Client: The target is the chromophore lyase CpcT/CpeT from Bacteroidota, possibly a single domain of it: MKKLAIHLLSAFLVLLVSANANGQNKDLDKLLSYMEGEFSSAKQAKKDSSFFAIYLGMHRIWKNEYKNEGWFYVEQALMTKKDKPYRQRIYHVYQNGNVFMSDIYLMENPMEYVGDVEKVQKLNRSDLTLKEGCTVFLIKESRKLYEGATKENTCKSTLRGASFATSIVKIKPKEIYSWDKGLDAEGNQVWGAEKEGYRFKKIKKK

The starting design is an 80-residue minibinder: EKKLTKKEKEKIFEIFFDAFDSDSDKKESAEEFVKKLSKIASPDNAKEISEFFSDIQNDGLDADDDDDVFFVLLQLLQKP

What is the site like?

Consultant: Binder helix 1 lies along target Phe52, Leu78, Lys81, Lys84 and Tyr86. Helix 4 brings aspartates to target Arg87, Arg89 and Lys131, and hydrophobic side chains to target Tyr86, Leu159 and Trp191. Helix 3 reaches target Arg160. Every structure and outcome here is computed, with no experiment to confirm it.

Client: Binder Asp21, in helix 1, grazes target Met111. What does Asp21 to Val do?

Consultant: It is predicted to be neutral and is not kept. The binder shifts, and valine only brushes target Pro85 and Met111, perhaps too short to add useful packing.

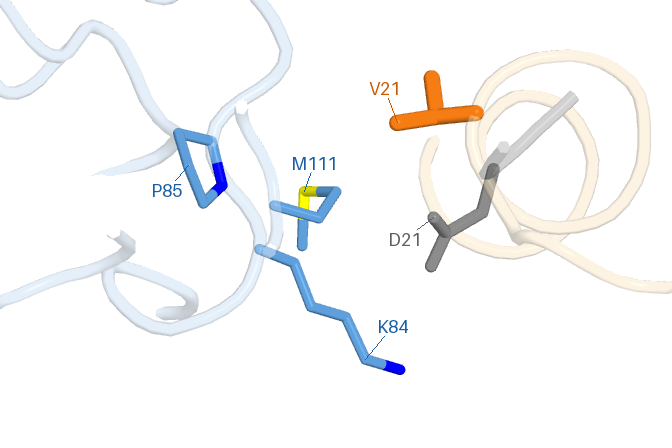
Asp21 to Val, with the old side chain gray, the new one orange, and target Lys84, Pro85 and Met111 blue. Only one of the repeated predictions is pictured each time, with dashes for its possible hydrogen bonds; the text follows the consensus of the predictions, so the two can differ.

Client: In helix 4, Phe70 rests against target Ile54, Tyr86 and Tyr198. What about Phe70 to Leu?

Consultant: Predicted affinity falls. The model cannot place this variant reliably, so any reason is an inference, but leucine may fill this partly aromatic patch less well than a ring.

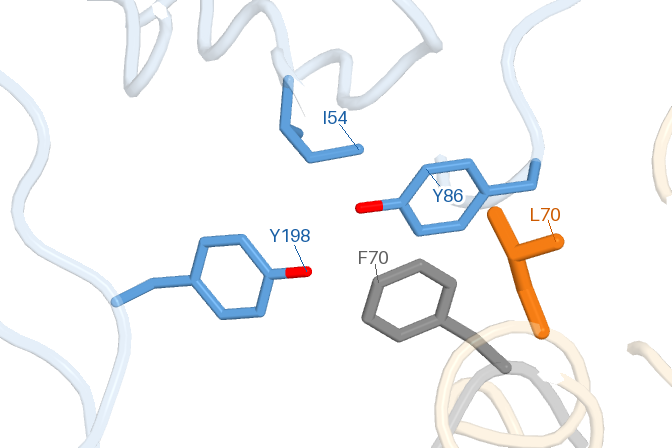
Phe70 to Leu, with target Ile54, Tyr86 and Tyr198.

Client: The binder's own Phe52, in helix 3, lies against target Arg160. How does Phe52 to Val fare?

Consultant: That variant is less likely to bind, by the model, and its placement is uncertain. An aromatic face can stack on arginine's flat, charged end, an interaction valine presumably gives up.

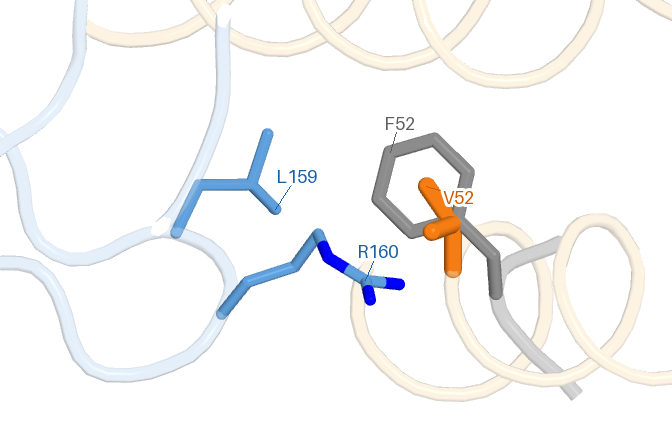
Binder Phe52 to Val, with target Leu159 and Arg160.

Client: And Phe52 to Glu, facing that same arginine?

Consultant: The mutation is predicted to be deleterious, with no dependable structure to inspect. Glutamate could pair with arginine in principle, but opposite charge apparently cannot replace the ring.

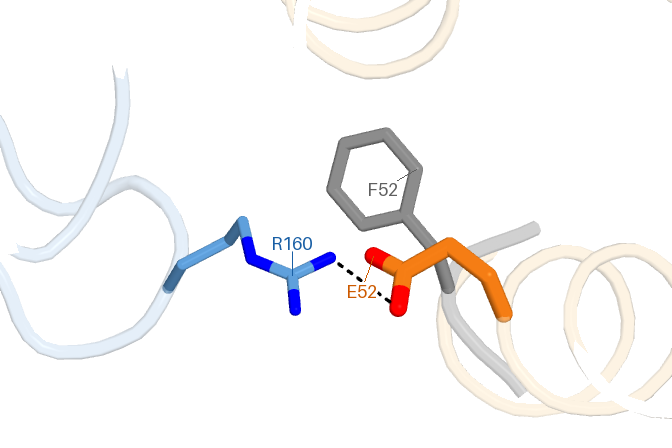
Binder Phe52 to Glu, with target Arg160.

Client: Glu14, in helix 1, contacts target Leu78 and Lys81 and hydrogen-bonds to Thr80. What follows from Glu14 to Lys?

Consultant: Predicted affinity falls, and the new contacts are uncertain. A positive charge is probably unwelcome so near target Lys81 and Lys84.

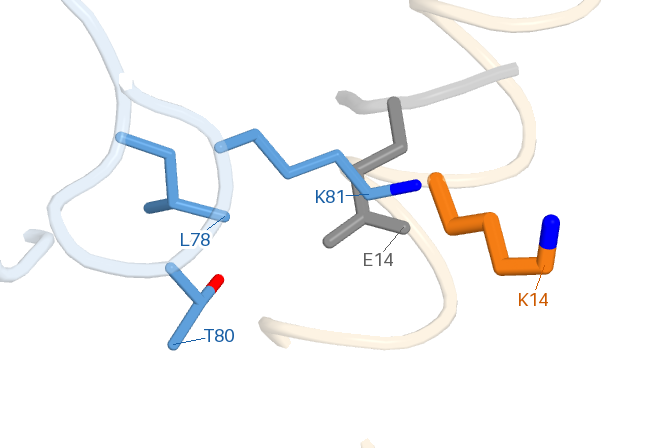
Glu14 to Lys, with target Leu78, Thr80 and Lys81.

Client: The backbone of Asp64, in helix 4, hydrogen-bonds to target Lys131. What about Asp64 to Glu?

Consultant: Predicted affinity holds steady, so Asp64 stays. Glutamate keeps the bond and adds packing against that lysine. A backbone bond plausibly cares little about side-chain length.

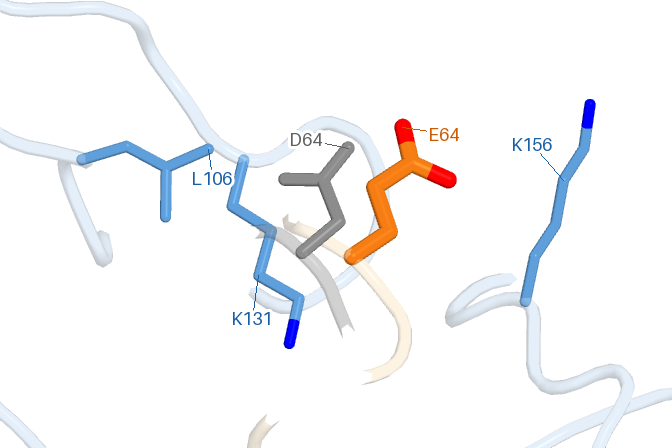
Asp64 to Glu, with target Leu106, Lys131 and Lys156.

Client: Asp18, in helix 1, forms salt bridges with target Lys81 and Lys84. How does Asp18 to Glu compare?

Consultant: It is about as likely to bind, by the model, and is set aside. Only the bridge to Lys84 survives, so retaining negative charge nearby may be enough.

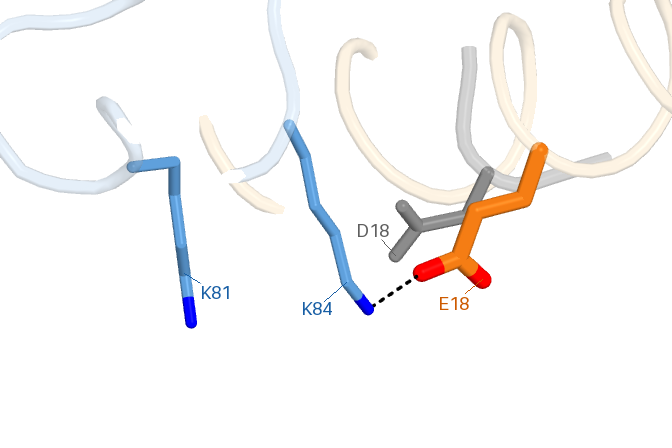
Asp18 to Glu, with target Lys81 and Lys84.

Client: Glu48, in helix 3, lightly touches target Arg160. What does Glu48 to Ile change?

Consultant: The mutation is predicted to be neutral and is not adopted. Isoleucine finds no lasting partner, and the glutamate's glancing contact probably contributes little in this design.

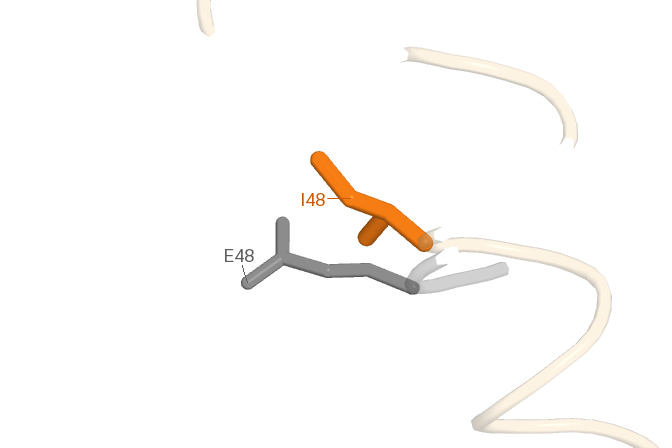
Glu48 to Ile, with no target residue near enough to draw.

Client: Back at binder Phe52, against target Arg160, what about Phe52 to Tyr?

Consultant: Predicted affinity falls, and no trustworthy placement emerges. Since valine, glutamate and tyrosine all lose, the position seems to favor a plain phenyl ring. The hydroxyl may crowd its neighbors or be costly to bury.

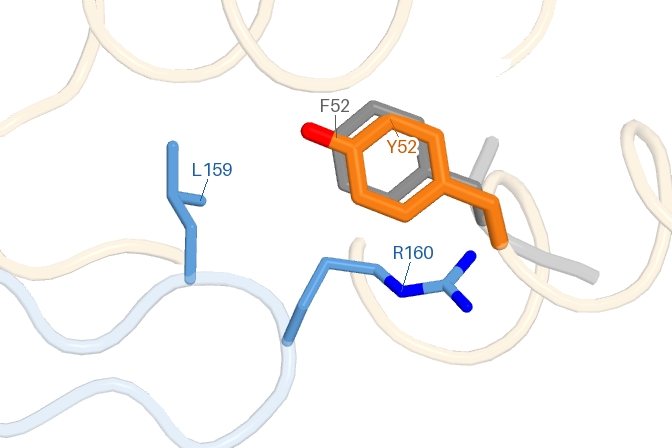
Binder Phe52 to Tyr, with target Leu159 and Arg160.

Client: Binder Asp21 still just grazes target Met111. How does Asp21 to Phe fare?

Consultant: Predicted affinity rises, making this the best design so far. The ring has no consistent target contact, so the explanation is unclear. Elsewhere, binder Lys9 gains a hydrogen bond to the backbone of target Ser49, and binder Phe17 trades target Tyr86 for Lys84, suggesting an indirect effect.

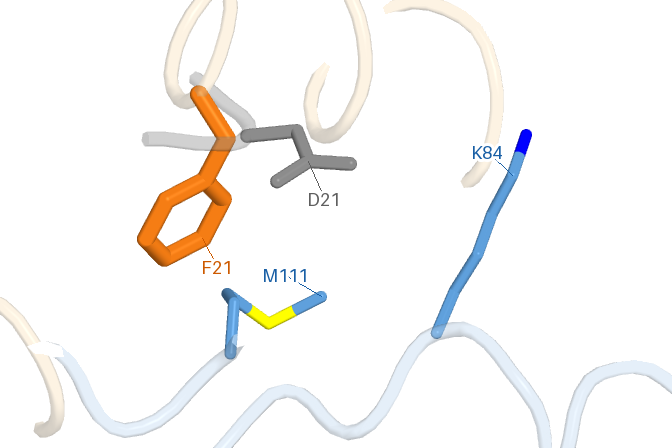
Asp21 to Phe, with target Lys84 and Met111.

Client: With Phe21 carried forward, Phe17 in helix 1 leans on target Lys84. What does Phe17 to Tyr do?

Consultant: It is predicted to be beneficial and joins Phe21 in the best design so far. Tyrosine lies against target Lys84, Pro85 and Tyr86 and hydrogen-bonds to the backbone of Pro85. Its hydroxyl probably anchors the ring where it can pack more fully.

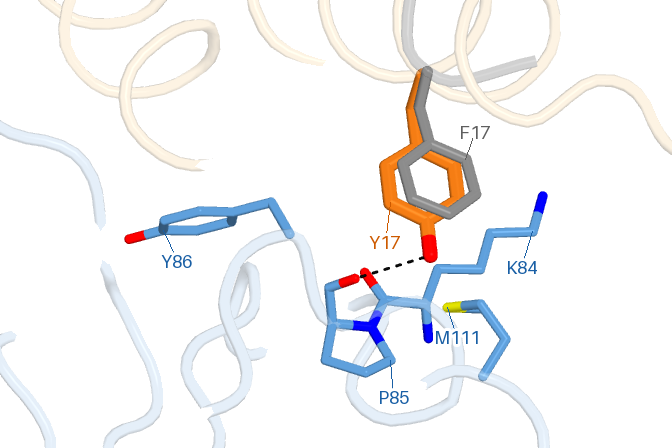
Phe17 to Tyr, with target Lys84, Pro85, Tyr86 and Met111.

Client: Asp62 sits in a binder loop without a regular target contact. What about Asp62 to Pro?

Consultant: This variant is far less likely to bind, by the model. Proline skims target Thr158, the binder moves, and its Tyr17 loses target Pro85 and Tyr86. Proline's restricted backbone may reshape the loop and disturb how the helices sit.

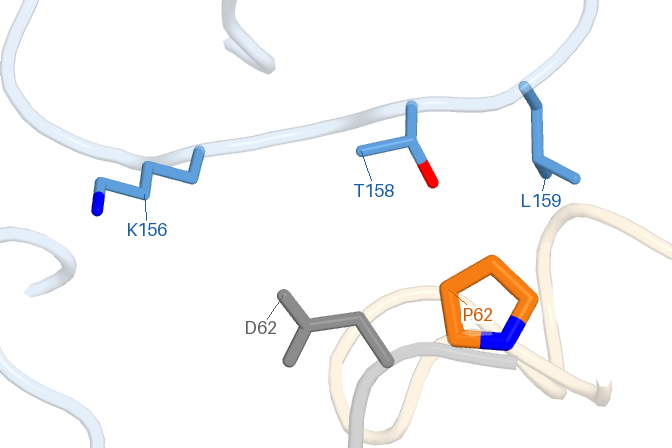
Asp62 to Pro, with target Lys156, Thr158 and Leu159.

Client: Asp67, in helix 4, has a salt bridge to target Arg89. What happens with Asp67 to Gly?

Consultant: Predicted affinity falls. Glycine only brushes target Tyr86 and Arg87, the binder shifts, and its Tyr17 again loses those partners. Removing the charge pair is a likely cause, and glycine may also loosen the helix.

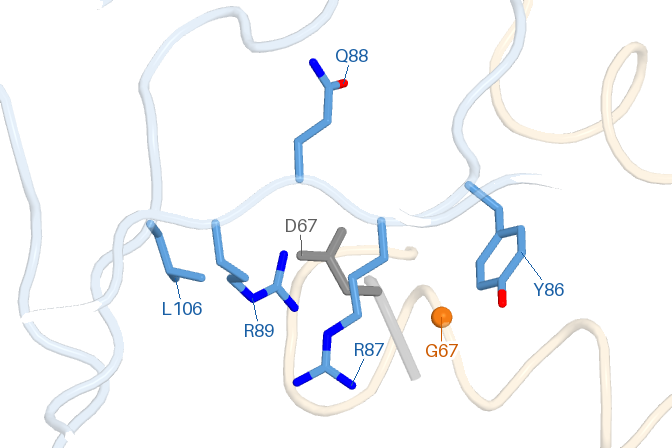
Asp67 to Gly, with target Tyr86, Arg87 and Arg89.

Client: Binder Phe21 has no steady partner on the target. How does Phe21 to Met compare?

Consultant: Predicted affinity is essentially unchanged, so Phe21 stays. Methionine lightly touches target Met111. Since it matches phenylalanine, while valine only matches aspartate in the starting design, a larger hydrophobic side chain may be what suits this position.

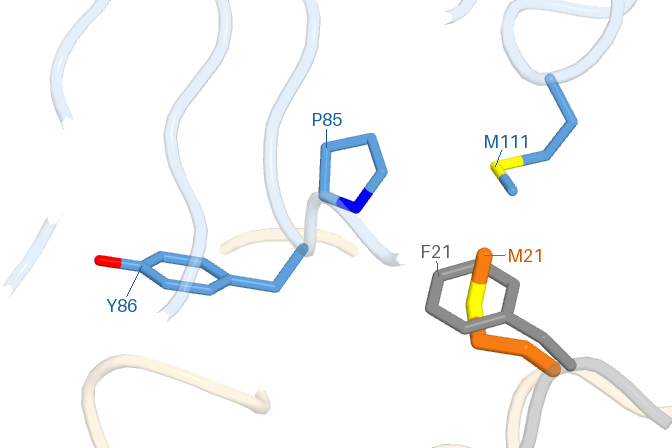
Phe21 to Met, with target Pro85, Tyr86 and Met111.

Client: Lys9, in helix 1, lies against the target's Phe52. What about Lys9 to Met?

Consultant: It is predicted to be strongly deleterious. Methionine still meets that ring, yet the binder shifts and its Tyr17 comes away from target Pro85 and Tyr86. The local contact does not explain this, though lysine's charged tip may help position the helix.

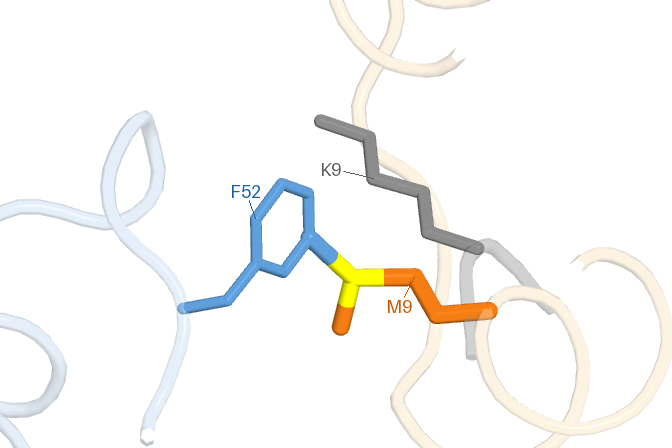
Lys9 to Met, with target Phe52.

Client: Gln78, in helix 4, contacts target Ser50 and Ala193 and hydrogen-bonds to the Ser50 backbone. What does Gln78 to Gly do?

Consultant: The variant is more likely to bind, by the model, and becomes the best design so far. Glycine only grazes target Ser50 and Phe52, but binder Phe21, Asp64 and Asp67 gain packing on target Met111, Lys131 and Arg87, respectively. Less bulk near the chain's end may let the rest settle closer, outweighing the lost bond.

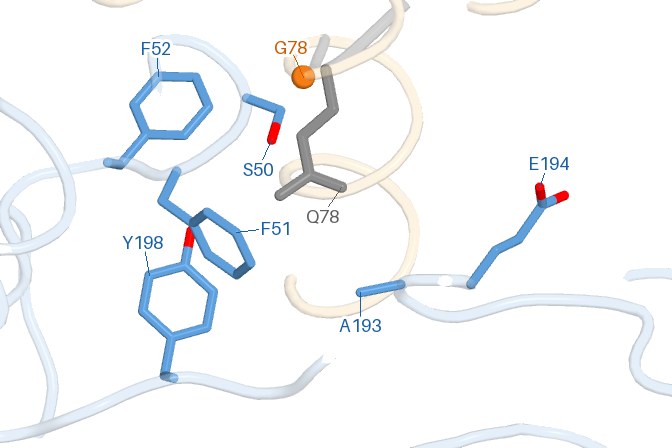
Gln78 to Gly, with target Ser50, Phe52 and Ala193.

Client: Which design is best overall?

Consultant: The one combining Phe17 to Tyr, Asp21 to Phe and Gln78 to Gly. Its predicted affinity is far above the start's, and its interface is modelled with confidence. Its sequence is: EKKLTKKEKEKIFEIFYDAFFSDSDKKESAEEFVKKLSKIASPDNAKEISEFFSDIQNDGLDADDDDDVFFVLLQLLGKP

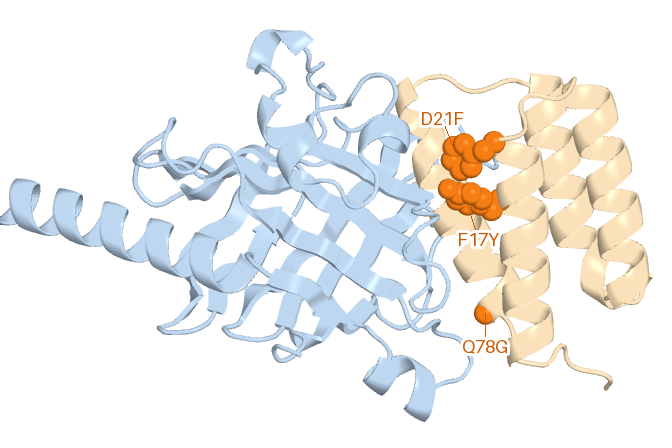
The final complex, with the target pale blue, the binder pale orange and the side chains that differ from the start as orange spheres.

Client: So what does this target want from a binder?

Consultant: The predictions favor particular aromatic residues on the binder: tyrosine at 17 to reach the backbone of target Pro85, phenylalanine at 52 against target Arg160, and phenylalanine at 70 against target Tyr86. They also favor acidic residues at binder positions 14 and 67, facing the target's lysines and arginines, with either acid serving at 18 and 64. Lysine is preferred at 9, a large hydrophobic residue at 21, and glycine over glutamine at 78. Binder Phe71 and Val72 cover target Trp191, though no variant tests them.

The predictions argue against replacing the binder's rings at 52 and 70, reversing the charge at 14, removing it at 9 or 67, or putting proline in the loop at 62.